# A nanobody against Halomonas NapD

A histidine at the end of a helix sits amid this site on the chaperone NapD from Halomonas, where the starting nanobody surrounds it with aromatic side chains. All structures and binding changes here are a computational model's predictions, not observations.

Target: MSDQLLHIISFIVHARPEALKQTAEWITQHSIGEVMGEDAAGKLVVVAEHTDEQQLLALMDHVREQPGVIDAAFVYHEVVDALTADEPHVQEGEQ

Starting nanobody: EVQLVESGGGLVQAGGSLRLSCVASGIDISGDIMAWYRQPPGNERDWVATINGDKTRYADSVKGRFTVSRDNAKNTLYLQMNSLEPEDTATYYCWDLLGDIWGQGTLVTVSS

Structure prediction before any mutation:
């Protein structure tokens, strides 16, 4: 059941400028997510996905604990069918 | 009680192979974000590999030599280590991100 739905989140990480590189590396190494953008003012835009939403929430908590990170805040959250996430949806949702 | 228990460590000659196991109890690890870390003697704990569902990432120092995998039926995470080098000598730990749970570690010693 849980492997039918894919959660996709985007969040912004605010970090001290000197912590940006290490924070982006940690995210890439541990979340299998993507850092979609970063700026010198201390912001990273992260997109991550998982079939279990609690994994994504825990990921954000671990990011907040990284040295030099001030905060991590949701931008958006989308739920899609995991079997057709990369393709046109050809099935009605199952219940 | 939730536990992760590593096994499979030991002494091996350079160029050899080992497979580490991490058996979970009290928690279903299917699909979880999990990682292997290692702590060389006298050094900090270093990231080795991550598995998230079917996707994997590896530290540059082990890429091409180590493979992380998971057997959901056995509730077990594996690390296949090939072409071992003395620099791979460390205590290896598995980690479950959601629960923030670490195993006790299993020692791997690679002799030259």
């Amino acid at each position: 059941m849980s492997d039918q739905l894919l959660h996709i989140i985007s969040f912004i990480v605010h970090a001290r400028p000197e912590a940006l590189k290490q924070t982006a590396e940690w995210i890439t190494q541990h979340s299998i997510g993507e850092v979609m953008g970063e700026d010198a003012a201390g912001k990273l835009v992260v997109v991550a996905e998982h079939t279990d939403e609690q994994q994504l929430l825990a990921l954000m908590d671990h990011v907040r604990e990284q040295p030099g990170v001030i905060d991590a805040a949701f931008v958006y959250h989308e739920v899609v069918d995991a079997l057709t996430a990369d393709e046109p949806h050809v099935q009605e949702g199952e219940q | 009680e939730v536990q992760l228990v590593e096994s499979g460590g030991g002494l091996v000659q350079a160029g050899g192979s080992l497979r580490l196991s991490c058996v979970a109890s009290g928690i279903d690890i299917s699909g979880d974000i999990m990682a292997w870390y290692r702590q060389p003697p006298g050094n900090e704990r270093d990231w080795v590999a991550t598995i998230n569902g079917d996707k994997t990432r590896y530290a540059d120092s082990v890429k091409g030599r180590f493979t992380v995998s998971r057997d959901n039926a056995k509730n077990t995470l594996y690390l296949q280590m090939n072409s071992l080098e003395p620099e791979d000598t460390a205590t290896y730990y598995c980690w479950d991100l959601l629960g923030d749970i670490w195993g006790q570690g299993t020692l791997v010693t690679v002799s030259s």

Numbering is sequential along each chain, not by antibody convention. Every swap is made in the binder, on the running best.

## Around the target's Gln55

Round 1. What's the binding verdict on arginine 57 to glutamate with leucine 98 to valine?

Prediction: Unfavorable, with weaker binding. In CDR2, glutamate loses arginine's hydrogen bond to the backbone of target Thr28. In CDR3, the shorter valine reaches target Gln55 but no longer Gln54. Either loss could matter.

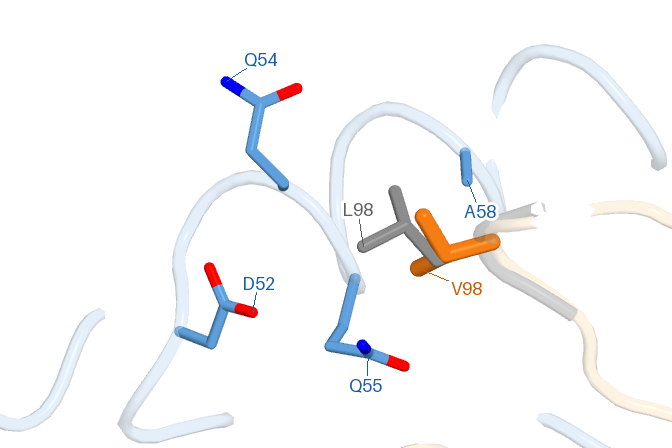
Leucine 98 to valine near target Gln54 and Gln55, with the old side chain gray, the new one orange and target residues blue. These views use one predicted model apiece and draw its polar contacts as dashes; only those that persist from model to model count as bonds in the text.

Round 2. Does aspartate 32 to asparagine with isoleucine 33 to glycine strengthen, weaken or preserve binding?

Prediction: Weakens it greatly, and no reliable pose emerges. Both CDR1 residues ordinarily hydrogen-bond to target Gln55, Ile33 through its backbone. Glycine removes the side chain lying against target His50 and may loosen the loop, though asparagine could share the blame.

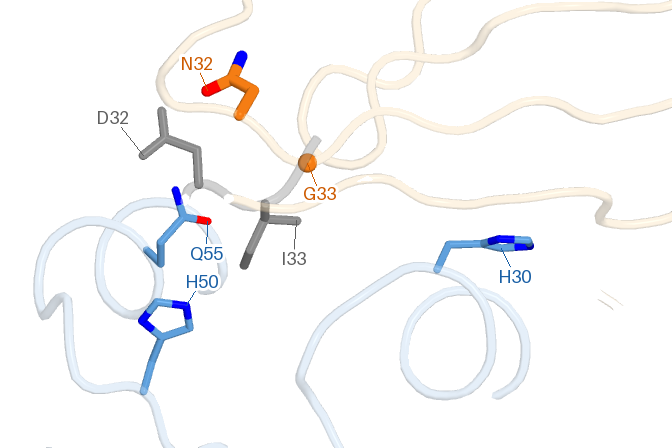
Aspartate 32 to asparagine and isoleucine 33 to glycine, with target His30, His50 and Gln55.

Round 3. How does arginine 57 to lysine with leucine 98 to lysine compare with the running best?

Prediction: It probably outperforms it, and both swaps carry forward. Binder Lys98 keeps leucine's contacts with target Gln54 and Gln55, reaches Ala58 and forms a salt bridge with Asp52. Binder Lys57 loses arginine's hydrogen bond and only grazes the target. The bridge is a plausible benefit, but neither swap is isolated.

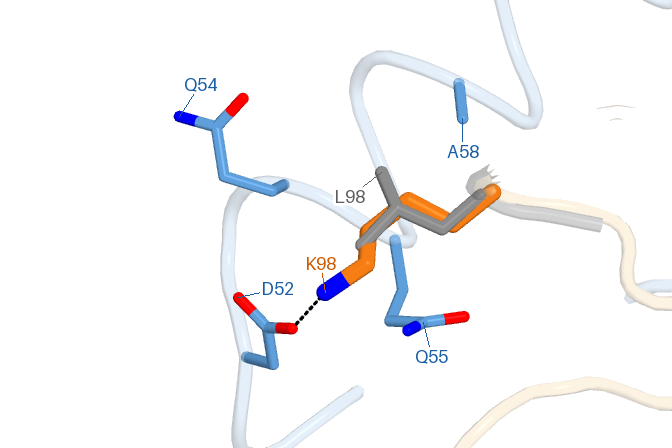
Leucine 98 to lysine, with target Asp52, Gln54, Gln55 and Ala58.

## Along the target's histidines

Round 4. Does asparagine 52 to arginine with leucine 97 to valine make the binder stick better?

Prediction: No, binding is far worse. In CDR2, arginine trades hydrogen bonds to the target's Ser31 backbone and His50 for one to its Glu49 backbone. In CDR3, valine keeps a backbone bond to target His62 but loses packing against Ala58 and His62, perhaps being too short.

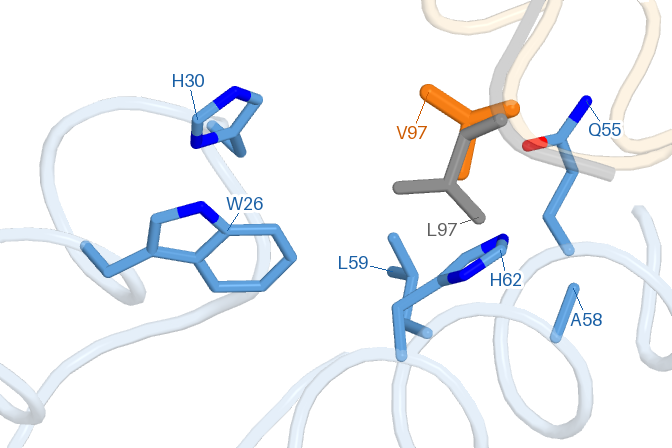
Leucine 97 to valine, with target Ala58, Leu59 and His62.

Round 5. With isoleucine 33 to valine and lysine 98 to leucine, would the binder lose grip?

Prediction: Yes, its grip would loosen. Valine keeps the backbone bond to target Gln55 but falls short of His50. Leucine gives up target Asp52 and Ala58. The pair leaves the cause open.

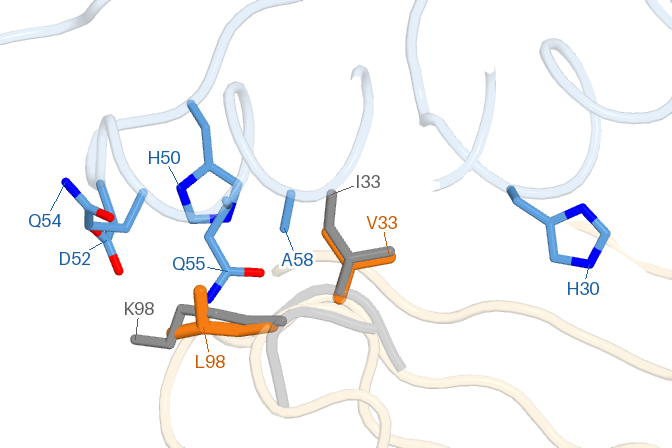
Isoleucine 33 to valine and lysine 98 to leucine, with target His50, Asp52 and Gln55.

Round 6. Does lysine 57 to tyrosine with tryptophan 95 to asparagine do anything to binding?

Prediction: Yes, it weakens it sharply, leaving the pose uncertain. Binder Lys57 has little contact to lose, whereas Trp95 in CDR3 rests against target Trp26, His30 and His62. Removing that broad ring is the likelier cause, although tyrosine may also fit poorly.

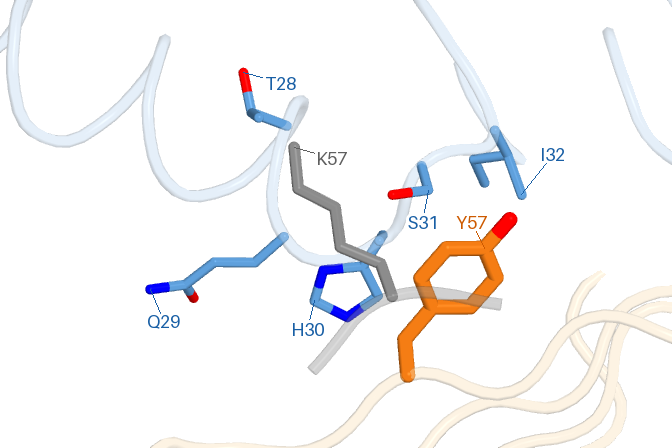
Lysine 57 to tyrosine, with target Thr28, Ser31 and Ile32.

Round 7. What's the verdict on isoleucine 33 to asparagine?

Prediction: Very unfavorable, with much weaker binding. The backbone bond to target Gln55 survives, but the side chain leaves target His50 for Ser31, and binder Lys55 loses target Ile32. This lone swap suggests that isoleucine's nonpolar bulk and shape matter here.

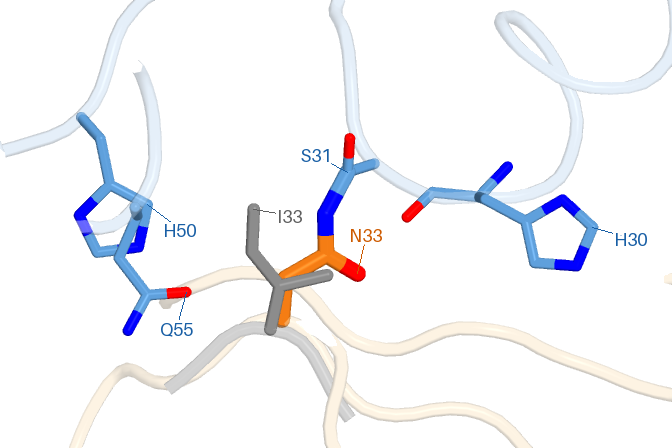
Isoleucine 33 to asparagine, with target Ser31, His50 and Gln55.

Round 8. Does alanine 35 to arginine with asparagine 52 to tyrosine strengthen, weaken or preserve binding?

Prediction: Weakens it severely, with no dependable pose. Binder Ala35 in CDR1 just brushes target His30, and binder Asn52 nestles among target Ser31, Ile32 and His50. Both replacements are much larger, so crowding is plausible.

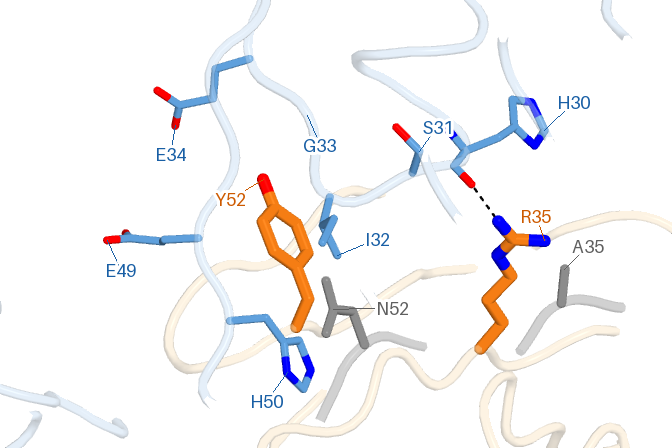
Alanine 35 to arginine and asparagine 52 to tyrosine, with target His30, Ile32 and His50.

## CDR2 and its neighboring loops

Round 9. How does asparagine 52 to glutamine compare with the running best?

Prediction: It probably matches it, and asparagine stays. The longer amide lies against target Ile32 and His50 and bonds to the Glu49 backbone. Asparagine's particular hydrogen bonds seem replaceable.

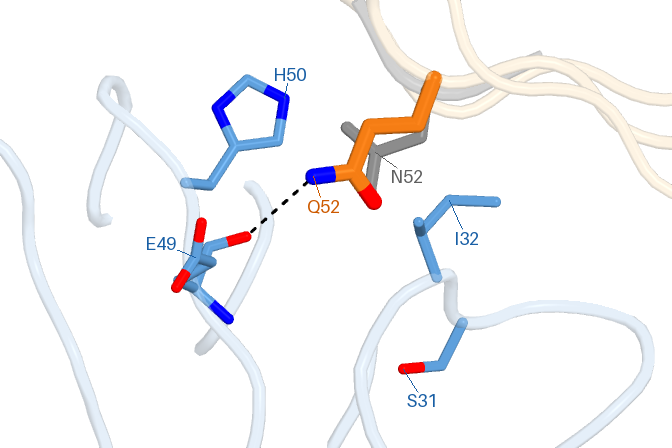
Asparagine 52 to glutamine, with target Ile32, Glu49 and His50.

Round 10. Does threonine 50 to leucine with lysine 55 to tyrosine make the binder stick better?

Prediction: No, binding is much worse and the placement is unresolved. Leucine lacks the hydroxyl with which threonine can bond to the backbone of target Gln29. Tyrosine lacks the charge for the salt bridge that lysine makes with target Glu49 in the running best. Either loss may contribute.

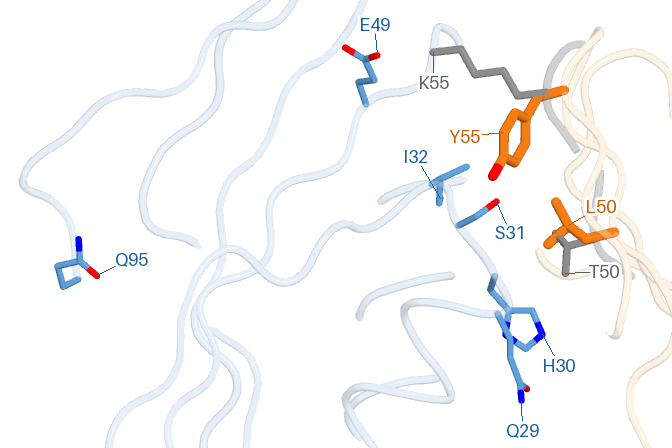
Threonine 50 to leucine and lysine 55 to tyrosine, with target Gln29, His30 and Glu49.

Round 11. With lysine 98 to threonine, would the binder lose grip?

Prediction: No, its grip stays about the same, and lysine is retained. Threonine gives up the bridge to target Asp52 but hydrogen-bonds to Gln55, while binder Asp32 no longer sits close to the like-charged target Asp52. The bridge appears dispensable.

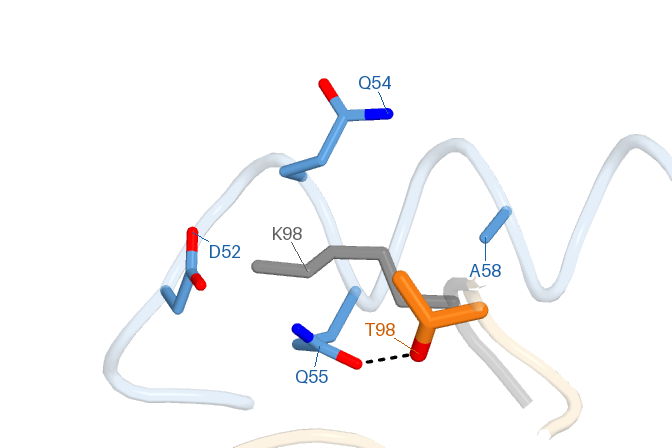
Lysine 98 to threonine, with target Asp52, Gln55 and Ala58.

Round 12. Does aspartate 32 to isoleucine with isoleucine 33 to valine do anything to binding?

Prediction: Yes, it weakens it. Replacing aspartate removes a negative charge near target Asp52, but also a hydrogen bond to Gln55. Valine again misses target His50, touching Ile32 instead. Any relief from repulsion seems outweighed.

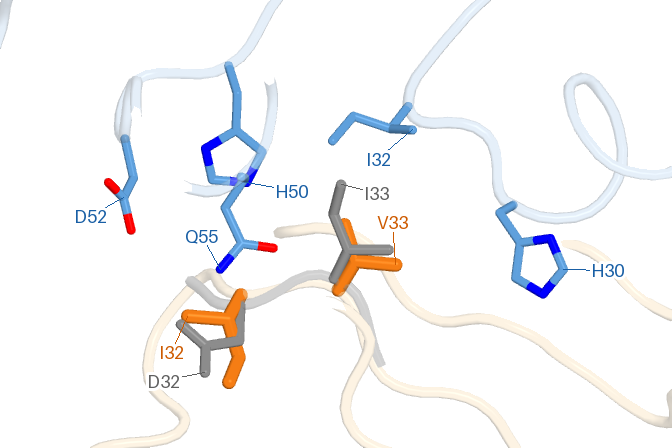
Aspartate 32 to isoleucine and isoleucine 33 to valine, with target His50, Asp52 and Gln55.

Round 13. What's the verdict on isoleucine 33 to leucine with asparagine 52 to threonine?

Prediction: Strongly unfavorable, with far weaker binding. Leucine shifts from target His50 to His30 and Ile32, while threonine loses asparagine's hydrogen bonds. Binder Thr50 also loses its bond to target Gln29. Altered branching at either position may unsettle the fit.

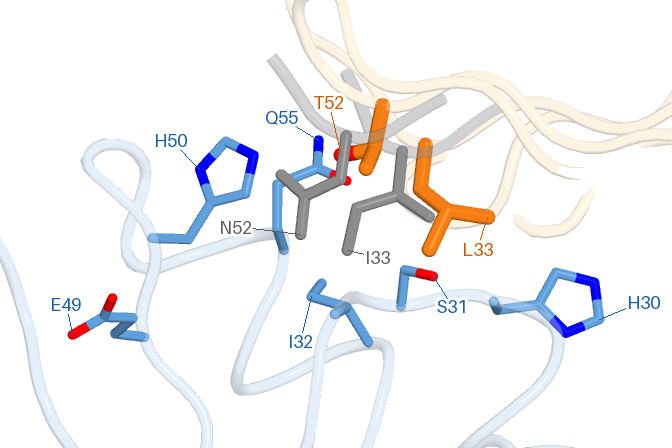
Isoleucine 33 to leucine and asparagine 52 to threonine, with target His30, Ile32 and His50.

## The target's Ile32 and Gln54 flanks

Round 14. Does asparagine 52 to glycine strengthen, weaken or preserve binding?

Prediction: Roughly preserves it, so the running best stands. Glycine only skims target Ile32 and His50, but binder Lys57 gains a bond to the backbone of target Gly33, which may compensate.

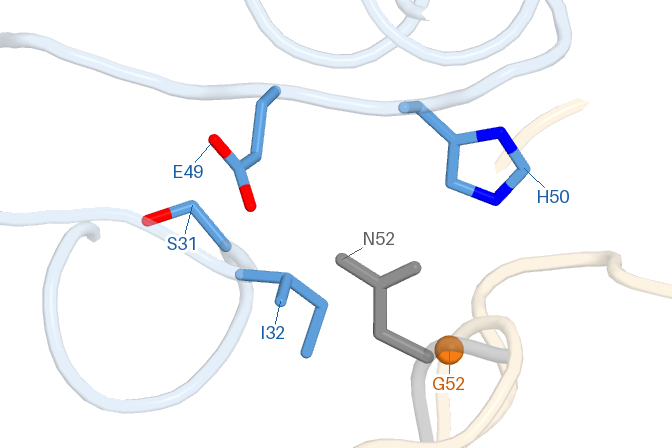
Asparagine 52 to glycine, with target Ser31, Ile32 and His50.

Round 15. How does aspartate 54 to glutamate with lysine 98 to leucine compare with the running best?

Prediction: It probably outperforms it, and both swaps are kept. Neither acid at CDR2 position 54 holds a lasting target contact, and leucine surrenders the bridge to target Asp52. Binder Ile33 and Asn52 gain contacts with target His30, but the cause of the improvement is unclear. Leucine's success here casts suspicion on valine 33 in round 5.

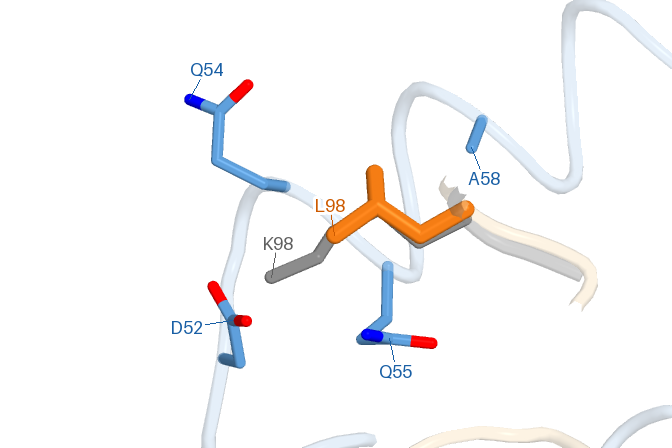
Lysine 98 to leucine, with target Asp52, Gln54 and Gln55.

Round 16. Does isoleucine 33 to lysine with leucine 98 to glutamine make the binder stick better?

Prediction: No, binding is far worse, with no trustworthy pose. Lysine puts a charge where isoleucine meets target His30 and His50. Glutamine replaces the leucine beside target Gln54 and Gln55. Since position 98 accepts other polar residues, lysine is the stronger suspect.

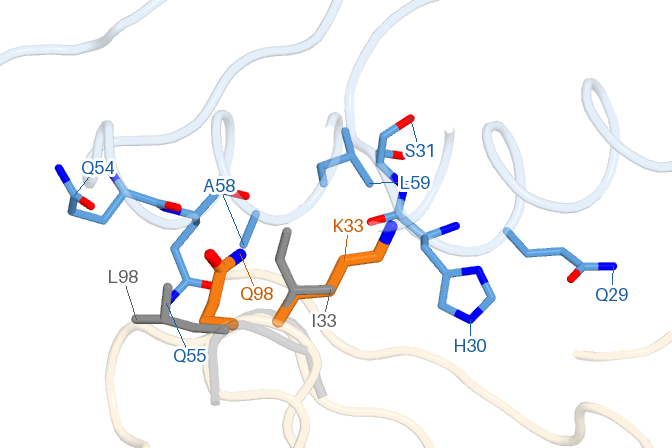
Isoleucine 33 to lysine and leucine 98 to glutamine, laid onto the earlier design's pose near target His30, Gln54 and Gln55.

Round 17. With asparagine 52 to serine, would the binder lose grip?

Prediction: No, its grip would tighten, and serine is kept. It still touches target Ile32 but drops asparagine's bonds to target His30 and His50. Binder Ile33 gains packing on target Gln55, Lys55 bridges to target Glu49, and Trp95 meets target His30. Serine may let its neighbors settle, though size alone cannot explain this, given glycine's neutral result.

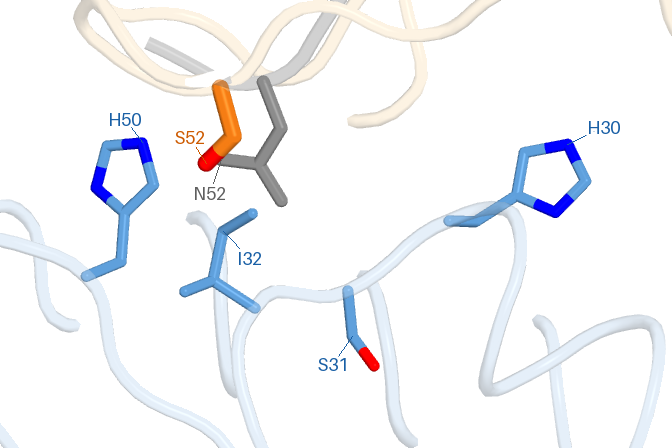
Asparagine 52 to serine, with target His30, Ile32 and His50.

## The whole interface

The best design overall carries serine 52, glutamate 54 and lysine 57, with leucine restored at 98. It has a confident modelled interface and is predicted to bind far better than the start.

Final nanobody: EVQLVESGGGLVQAGGSLRLSCVASGIDISGDIMAWYRQPPGNERDWVATISGEKTKYADSVKGRFTVSRDNAKNTLYLQMNSLEPEDTATYYCWDLLGDIWGQGTLVTVSS

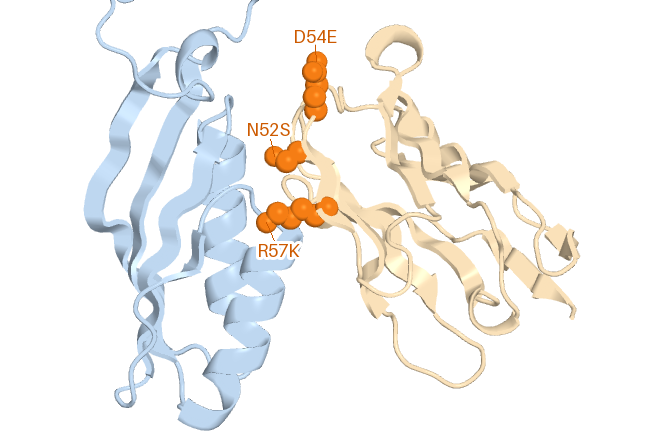
The final complex, with the target pale blue, the binder pale orange and side chains differing from the start as orange spheres.

The predictions favor nonpolar and aromatic cover for the target's histidines: binder Ile33 against His50 and neighboring Gln55, Trp95 against His30 and His62, and Leu97 along the helix bearing His62. Binder Tyr37 and Trp47, never varied, also flank target His30. Around this core, the favored design uses binder Asp32 to bond to target Gln55, Thr50 and Lys57 to bond to the target's backbone, and Lys55 to pair with target Glu49.

Binder position 52 does best with serine and tolerates glycine or glutamine, while position 98 accommodates leucine, lysine or threonine. The predictions discourage replacing Ile33, most clearly with asparagine. On the less certain evidence of paired swaps, they also discourage shrinking Trp95 or Leu97, stripping the polar groups from positions 32 and 50, removing the charge at 55, and putting very bulky residues at 35 or 52.